Q: The target is a DUF3168 domain-containing protein from Betaproteobacteria.

Target sequence: MAASVFELIMARVHAVLLAGSTAAGTHVFRGRDDAFGDDELDAINVRRADSGGDVLTSNGERHQLAFTLTCMAAGDDWETAVDALHMQAHALLLADAVIAAKGKGLRLLSTDLQNDSADRVRGRLTARYQIQILVRPGDFSVAT

Starting binder: LSDEPFDFEGMSDEEAIDVIARRVAREVPGISVEEVREWLLENPAIAAAAIRNLRLALRRRRQ

Predicted structure:
Amino acid sequence: MAASVFELIMARVHAVLLAGSTAAGTHVFRGRDDAFGDDELDAINVRRADSGGDVLTSNGERHQLAFTLTCMAAGDDWETAVDALHMQAHALLLADAVIAAKGKGLRLLSTDLQNDSADRVRGRLTARYQIQILVRPGDFSVAT
Amino acid sequence: LSDEPFDFEGMSDEEAIDVIARRVAREVPGISVEEVREWLLENPAIAAAAIRNLRLALRRRRQ
């Protein structure tokens, strides 16, 4: 079963953030829906965005992929911690040759900060990205 | 020996890269250990940071 170019790029994002080592360590997840315990923070959740900008065109033009990174931390200083975690993740994505070379530029579209719980001091930074992808047969095909 | 256990441990940079590559290949479908190793070799600043962080994590004890 072959993965779409969108899924190949999402797997690459996940791999880069996991391998590149951030304050999240091994707590880099793809599309996790379950709540995070304090023992799992700091963490990054990588998710393909289901926005109206997620369009795969069939006319052979460049494709666009939207995705989010949700950086999470606990503690009185969680806002500073998620900012630092996001800076680490952003630098890793910009440094990856495949993402940088194959995309028409990785763009950070927005960031959003949110306190998660009055019962616990913790919060998250959600960064929304867009990347245009040049599709070449075989570059991102994975035979399964 | 009371205050300096052997934490100069023998994990070389090559061994650390291998640990990282195996972890990534296990967690991310469709990526091989060899692909991750090549990526780290092509991105030495990233590899150095990843190795440093792995070593720090190995020194930490869970409580």
């Amino acid at each position: 079963m072959a993965a779409s170019v969108f899924e190949l790029i999402m797997a690459r994002v996940h791999a880069v953030l996991l391998a590149g080592s951030t304050a999240a360590g091994t707590h880099v997840f793809r599309g996790r829906d379950d709540a995070f315990g304090d023992d799992e923070l700091d963490a990054i959740n990588v998710r393909r965005a289901d926005s109206g900008g997620d369009v795969l065109t069939s006319n052979g033009e460049r494709h666009q992929l939207a995705f989010t990174l949700t950086c999470m931390a606990a503690g009185d200083d969680w806002e500073t911690a998620v900012d630092a975690l996001h800076m680490q993740a952003h630098a890793l994505l910009l440094a990856d040759a495949v993402i940088a070379a194959k995309g028409k530029g990785l763009r950070l579209l927005s960031t959003d900060l949110q306190n998660d719980s009055a019962d616990r001091v913790r919060g998250r930074l959600t960064a929304r990205y867009q990347i245009q992808i040049l599709v070449r047969p075989g570059d991102f095909s994975v035979a399964t | 020996l009371s205050d300096e256990p052997f934490d100069f441990e023998g994990m070389s940079d090559e061994e650390a890269i291998d640990v990282i590559a195996r972890r990534v290949a296990r967690e991310v479908p469709g990526i091989s250990v060899e692909e991750v190793r090549e990526w780290l070799l092509e991105n030495p600043a990233i590899a150095a940071a990843a190795i440093r962080n792995l070593r720090l994590a190995l020194r930490r004890r869970r409580q």

Every structure and binding effect discussed here is computed, not measured.

In the binder, V36I+N53R changes a helix 2 valine with no steady target contact and a helix 3 asparagine that hydrogen-bonds to the backbone of target S21. Is predicted binding diminished?

A: Yes, diminished, and the variant cannot be placed reliably. Arginine may be too long for asparagine's backbone bond, though either swap could be responsible.

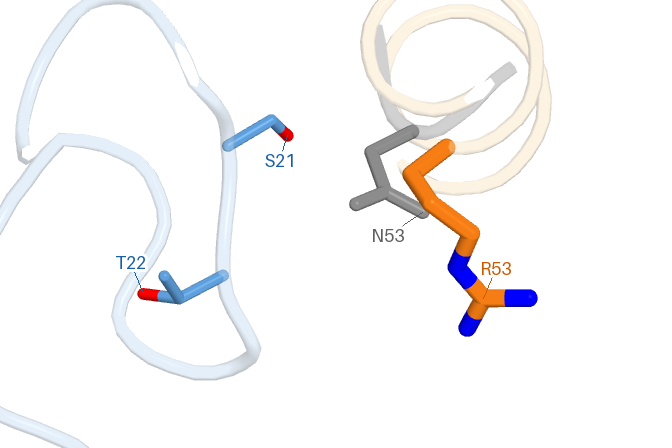
Binder swap N53R near target S21 and T22, with the old side chain gray, the new orange and target residues blue. Here and below, any dashes link polar atoms that lie close in one sampled model; the discussion ignores those that don't recur across predictions.

Q: Binder I20, in helix 1, rests on target A19, and loop residue V28 on target A11, H14 and A15. Does I20E+V28A undermine the starting design?

A: Yes, predicted binding weakens and the pose becomes uncertain. Adding charge at one nonpolar contact while shrinking another probably costs hydrophobic packing.

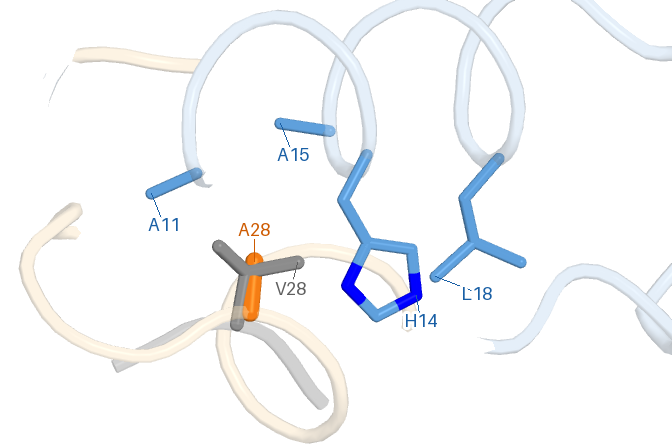
V28A near target A11, H14, A15 and L18.

Q: N43P+N53Q changes a loop residue skimming target A95, D96 and A97, plus the asparagine bonded to target S21. Is binding preserved?

A: No, it is predicted to fall, with no dependable pose. Proline may constrain the loop, or glutamine may hold its amide too far out.

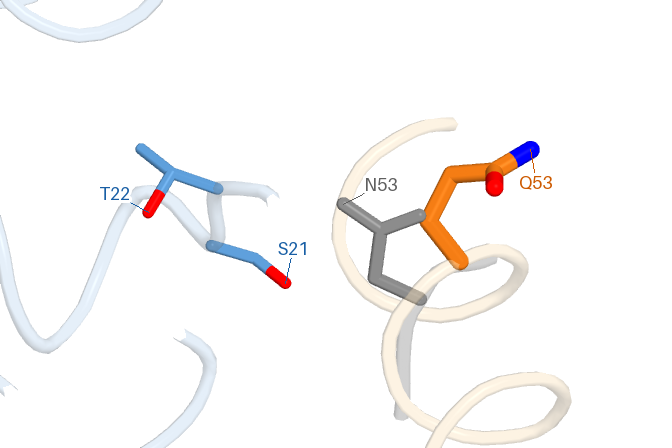
N53Q near target S21 and T22.

Q: In helix 3, A49 grazes target G20 and A57 has no steady contact. Is binding diminished with A49L+A57N?

A: No, predicted binding is greatly enhanced, and this becomes the working design. L49 packs against target A91 and L92, while N57 hydrogen-bonds to the backbone of target S21 and T22. Leucine plausibly covers a nonpolar patch while asparagine secures an exposed loop, though their contributions are not separated. Binder N53 also reaches target Q88, and helix 1 loses contact with target A19.

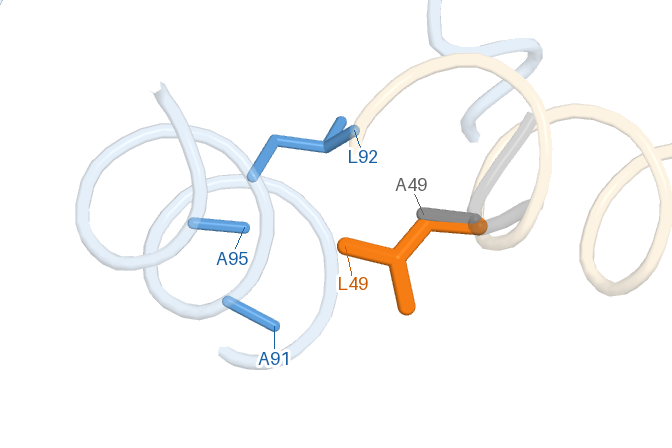
A49L near target A91, L92 and A95.

Q: Also in helix 3, I46 nestles against target V16, L92, A95 and D96, and L54 brushes target S21. Does I46L+L54I undermine the working design?

A: Yes, it lowers predicted binding. I54 settles against target S21, but L46 keeps only target V16 and L92, and binder N43 loses a hydrogen bond to target R12. Isoleucine's branching may fit position 46 better.

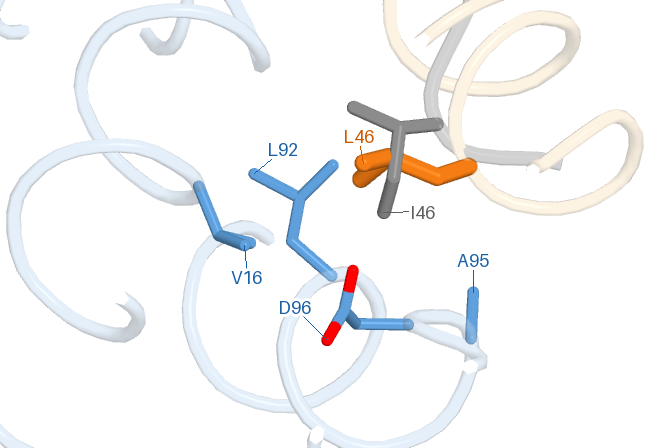
I46L near target V16, L92, A95 and D96.

Q: R23, in helix 1, skims target T26, and A50, in helix 3, sits against target G20. Is binding preserved with R23N+A50N?

A: No, the predicted loss is large and the placement unreliable. Alanine can approach a glycine closely, so asparagine may simply lack room at 50.

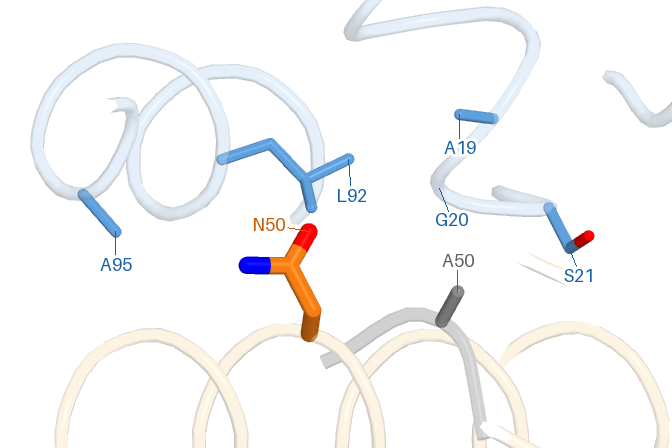
A50N near target A19, G20, S21 and L92.

Q: E27, in helix 1, lies against target T26, and L40, in helix 2, grazes target A19. Is binding diminished with E27I+L40A?

A: Yes, sharply, in the prediction. I27 still meets target T26, A40 has no steady contact, and binder W39 loses target V16. L40 may support its neighbor, but these modest changes hardly explain so large a drop.

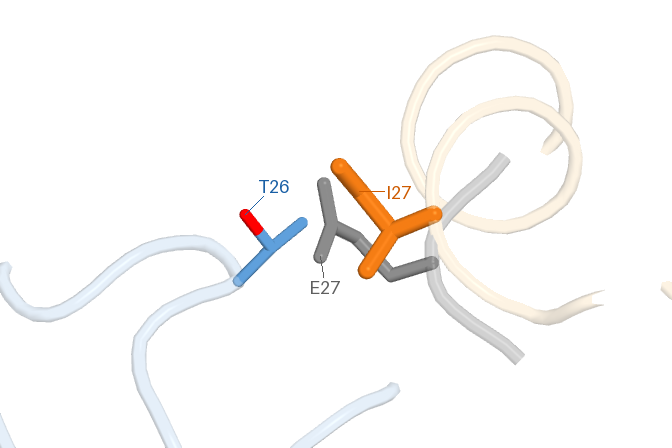
E27I beside target T26.

Q: N43R+A50L replaces the loop asparagine bonded to target R12 and the alanine against target G20. Does it undermine the working design?

A: Yes, predicted binding drops steeply, with no trustworthy pose. R43 would put positive charge near a target arginine, and leucine could crowd position 50, as asparagine may have.

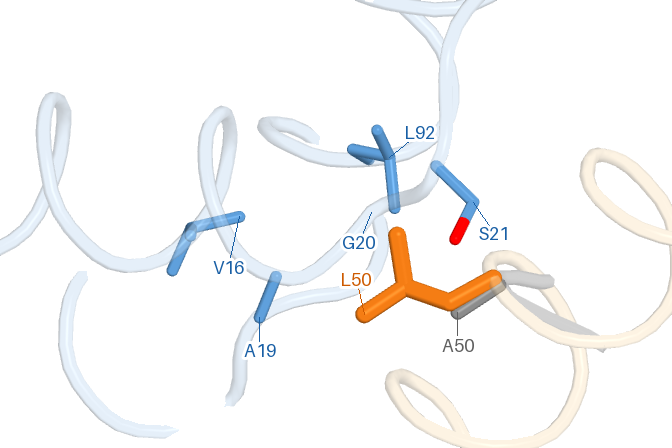
A50L near target V16, A19, G20 and S21.

Q: In helix 1, V24 contacts target L18 and E27 contacts target T26. Is binding preserved with V24L+E27Q?

A: No, it is predicted to be much reduced, and the pose is unresolved. Both swaps are conservative, though the longer leucine might push the helix away.

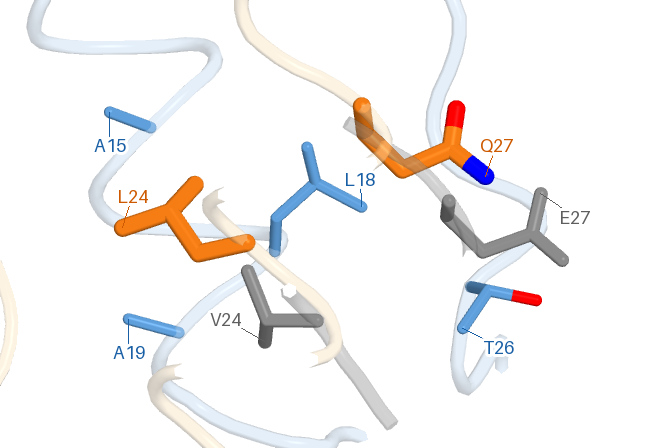
V24L+E27Q near target A15, L18, A19 and T26.

Q: L49 covers target A91 and L92, and N57 bonds to the backbone of target S21 and T22. Is binding diminished with L49R+N57Q?

A: Yes, predicted binding is greatly diminished. Q57 keeps those backbone bonds, but R49 retains only target L92, and binder N53 loses target Q88. A charged side chain probably suits this nonpolar patch poorly, although glutamine's extra length may also matter.

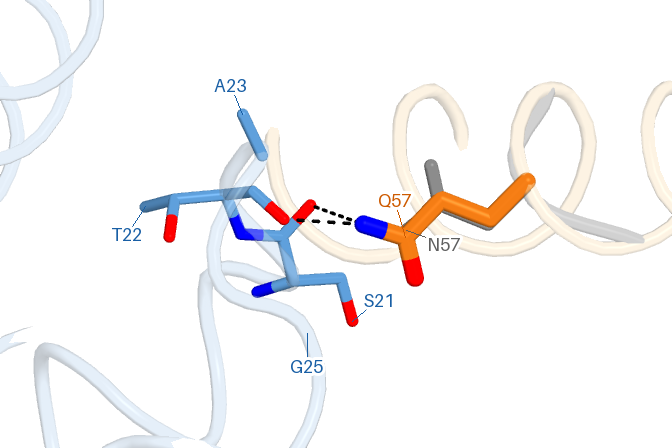
N57Q near target S21, T22, A23 and G25.

Q: N53 now hydrogen-bonds to target Q88 and the backbone of target G20, while N57 holds the same target loop farther along. Does N53S+N57H undermine the working design?

A: Yes, severely, by prediction, and no clear pose emerges. Serine may be too short, and histidine's ring the wrong shape, to reproduce those amide bonds.

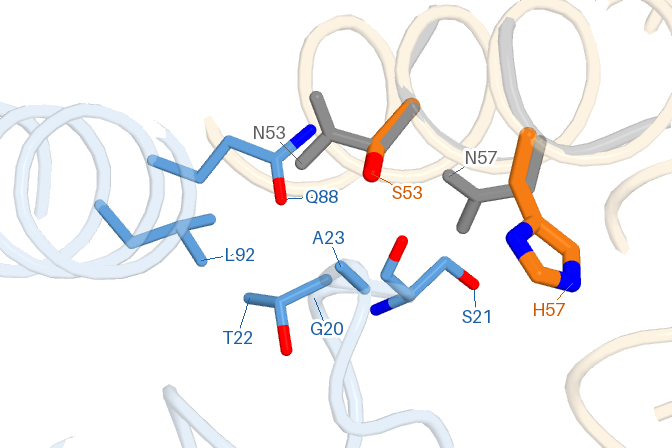
N53S+N57H near target G20, S21, T22 and Q88.

Q: R23 only brushes target T26, and A45, in helix 3, only brushes target A95. Is binding preserved with R23Y+A45F?

A: No, predicted binding is far weaker. Y23 hydrogen-bonds to target S21 and the L18 backbone and leans on target L18 and T26, while F45 still just grazes target A95. Binder N53 loses its packing against target Q88, but the contacts leave the size of the loss unexplained.

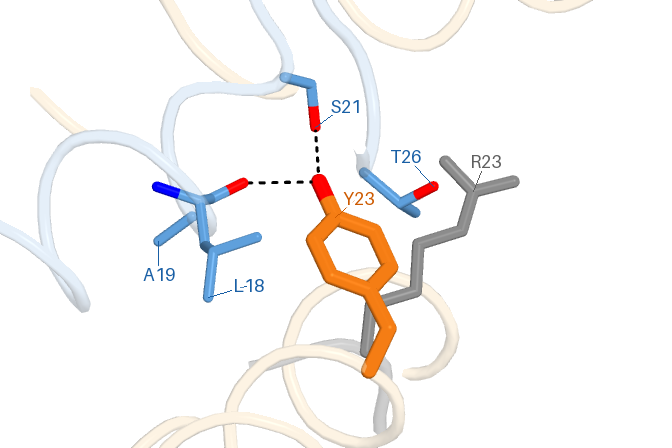
R23Y near target L18, A19, S21 and T26.

Q: A45P+L54I changes helix 3 residues that lightly touch target A95 and S21, respectively. Is binding diminished?

A: No, predicted binding is about the same, and the working design stays. P45 rests on target A95, and I54 remains peripheral. Proline is often tolerated near a helix's start. The result also suggests that I46L caused the earlier loss alongside L54I.

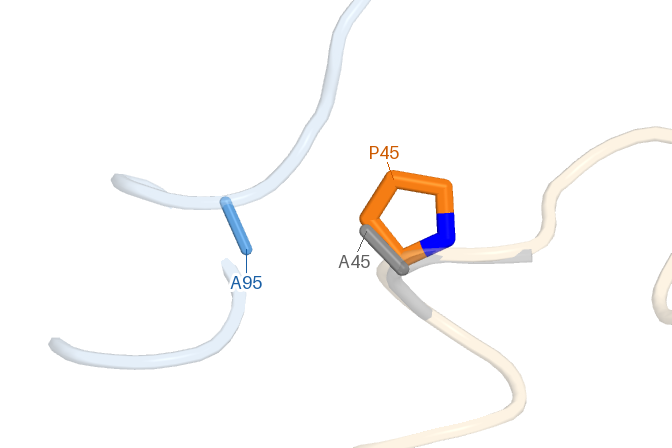
A45P beside target A95.

Q: W39, in helix 2, lies against target R12, V16 and A19, while L56, in helix 3, has no steady contact. Does W39F+L56E undermine the working design?

A: No, it builds on it, improving predicted binding, and both swaps carry forward. F39 keeps those contacts and adds target A15, and E56 grazes target Q88. Binder E27 gains a hydrogen bond to target T26, while binder I20 and V28 reach target S21 and T26, respectively. The smaller ring may seat better on the target helix, but neither swap is tested alone.

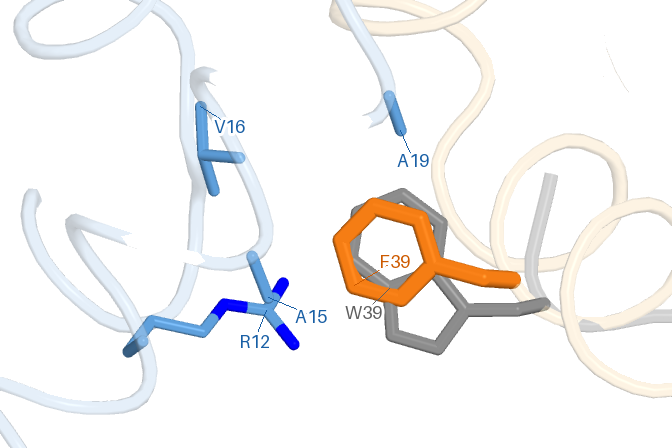
W39F near target R12, A15, V16 and A19.

Q: E38, in helix 2, has no steady contact, and N43 bonds to target R12. Is binding preserved with E38R+N43D?

A: No, it falls heavily in the prediction, without a reliable pose. Aspartate might seem suited to target R12, but target D96 is nearby, and R38 could repel R12. The cause remains uncertain.

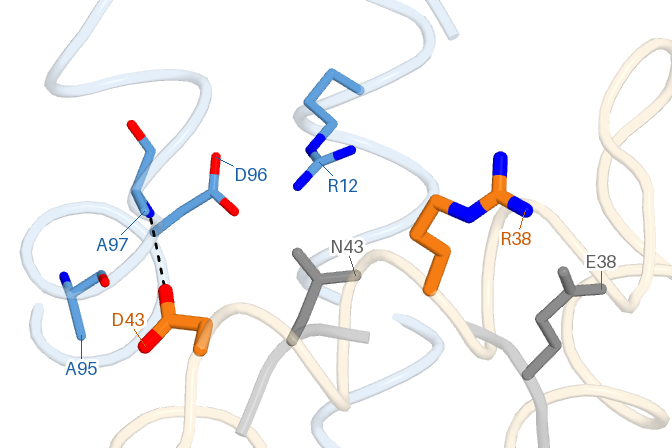
E38R+N43D near target R12, A95, D96 and A97.

Q: N53L+Q63A changes the asparagine bridging target G20 and Q88, and the binder's last residue, which has no steady contact. Is binding diminished?

A: Yes, predicted binding is lower. L53 touches target S21, Q88 and L92 but cannot make the side-chain hydrogen bonds, and A63 stays clear. Packing apparently does not replace that polar bridge.

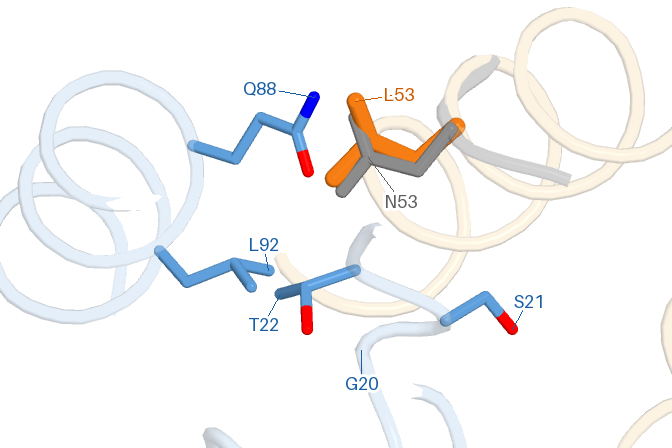
N53L near target G20, S21, Q88 and L92.

Q: E27 hydrogen-bonds to target T26, and loop residue I31 skims target L18. Does E27A+I31L undermine the working design?

A: No, it keeps pace in the prediction, without being adopted. A27 still touches target T26, L31 has no steady contact, and binder V28 loses target L18 and T26. The glutamate's hydrogen bond appears dispensable.

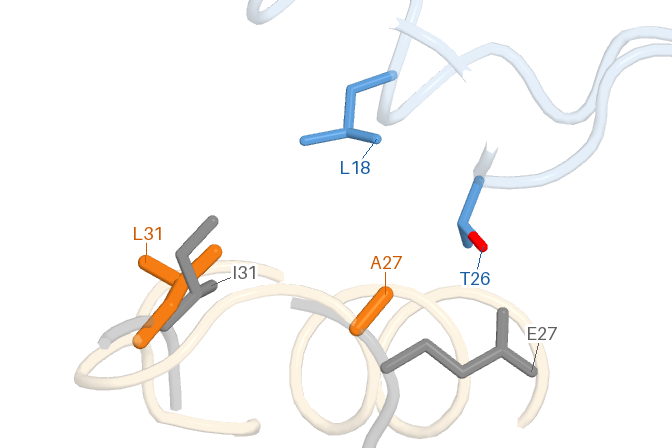
E27A+I31L near target L18 and T26.

Q: N53S+R60K alters the bridge between target G20 and Q88, plus a helix 3 arginine with no steady contact. Is binding preserved?

A: No, predicted binding is much reduced and the pose is in doubt. R60K is a mild swap away from the interface, so serine's shorter reach is the likelier cause.

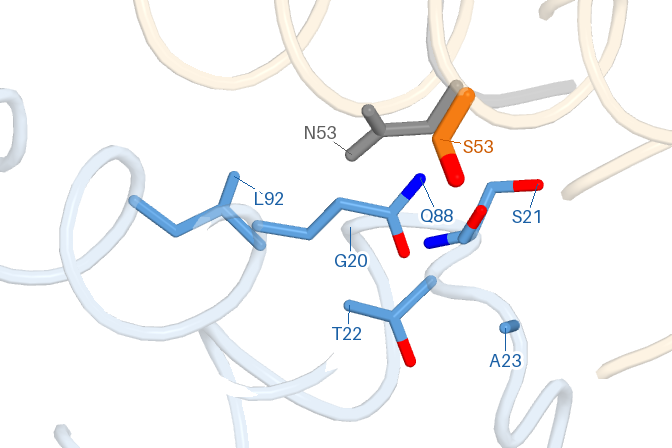
N53S near target G20, S21, T22 and Q88.

Q: E27A+A47G removes the glutamate bonded to target T26 and changes a helix 3 alanine with no steady contact. Is binding diminished?

A: No, predicted binding is essentially undiminished, and the working design stays. A27 keeps touching target T26, and G47 stays clear. Binder V28 loses target T26 while binder L40 gains target A19. Again, that hydrogen bond seems optional.

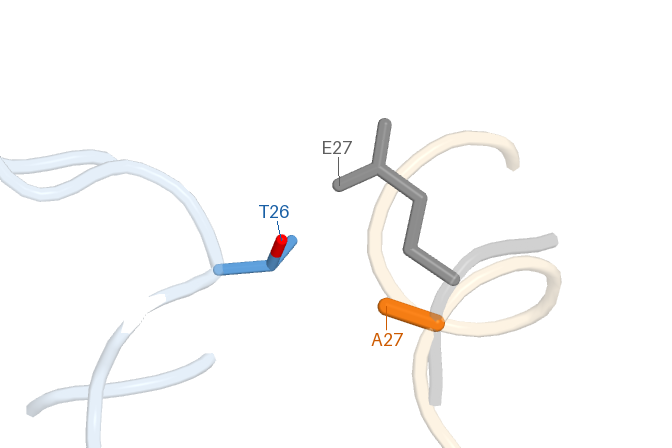
E27A beside target T26.

Q: Which design comes out best overall?

A: The one carrying W39F+A49L+L56E+A57N, with a confidently modelled interface and far better predicted binding than the start.

Final binder: LSDEPFDFEGMSDEEAIDVIARRVAREVPGISVEEVREFLLENPAIAALAIRNLRENLRRRRQ

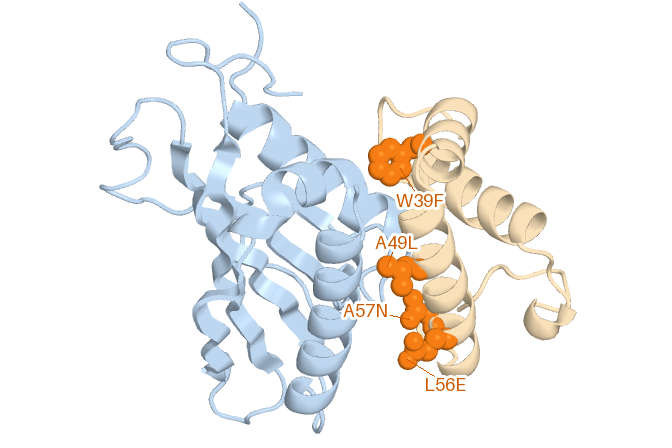
The final complex, with the target pale blue, the binder pale orange and side chains differing from the start as orange spheres.

Q: What does this target want from a binder?

A: The predictions favor well-fitted nonpolar side chains against its helices: phenylalanine at binder position 39 over target R12, A15, V16 and A19, isoleucine at 46 between target V16 and A95, leucine at 49 on target A91 and L92, and valine at 24 on target L18. Position 50 appears to need something as small as alanine opposite target G20.

They also favor asparagines at binder 53 and 57, bonding to the target backbone from G20 to T22, with 53 also reaching target Q88, and another at 43 facing target R12. Binder 27 tolerates alanine, 45 proline and 54 isoleucine.

The changes to avoid appear to be bulk at 50, charge at 49, large rings at 23 and 45 together, and replacing those asparagines, even with similar residues. Because the swaps come in pairs, each single-position preference remains an inference.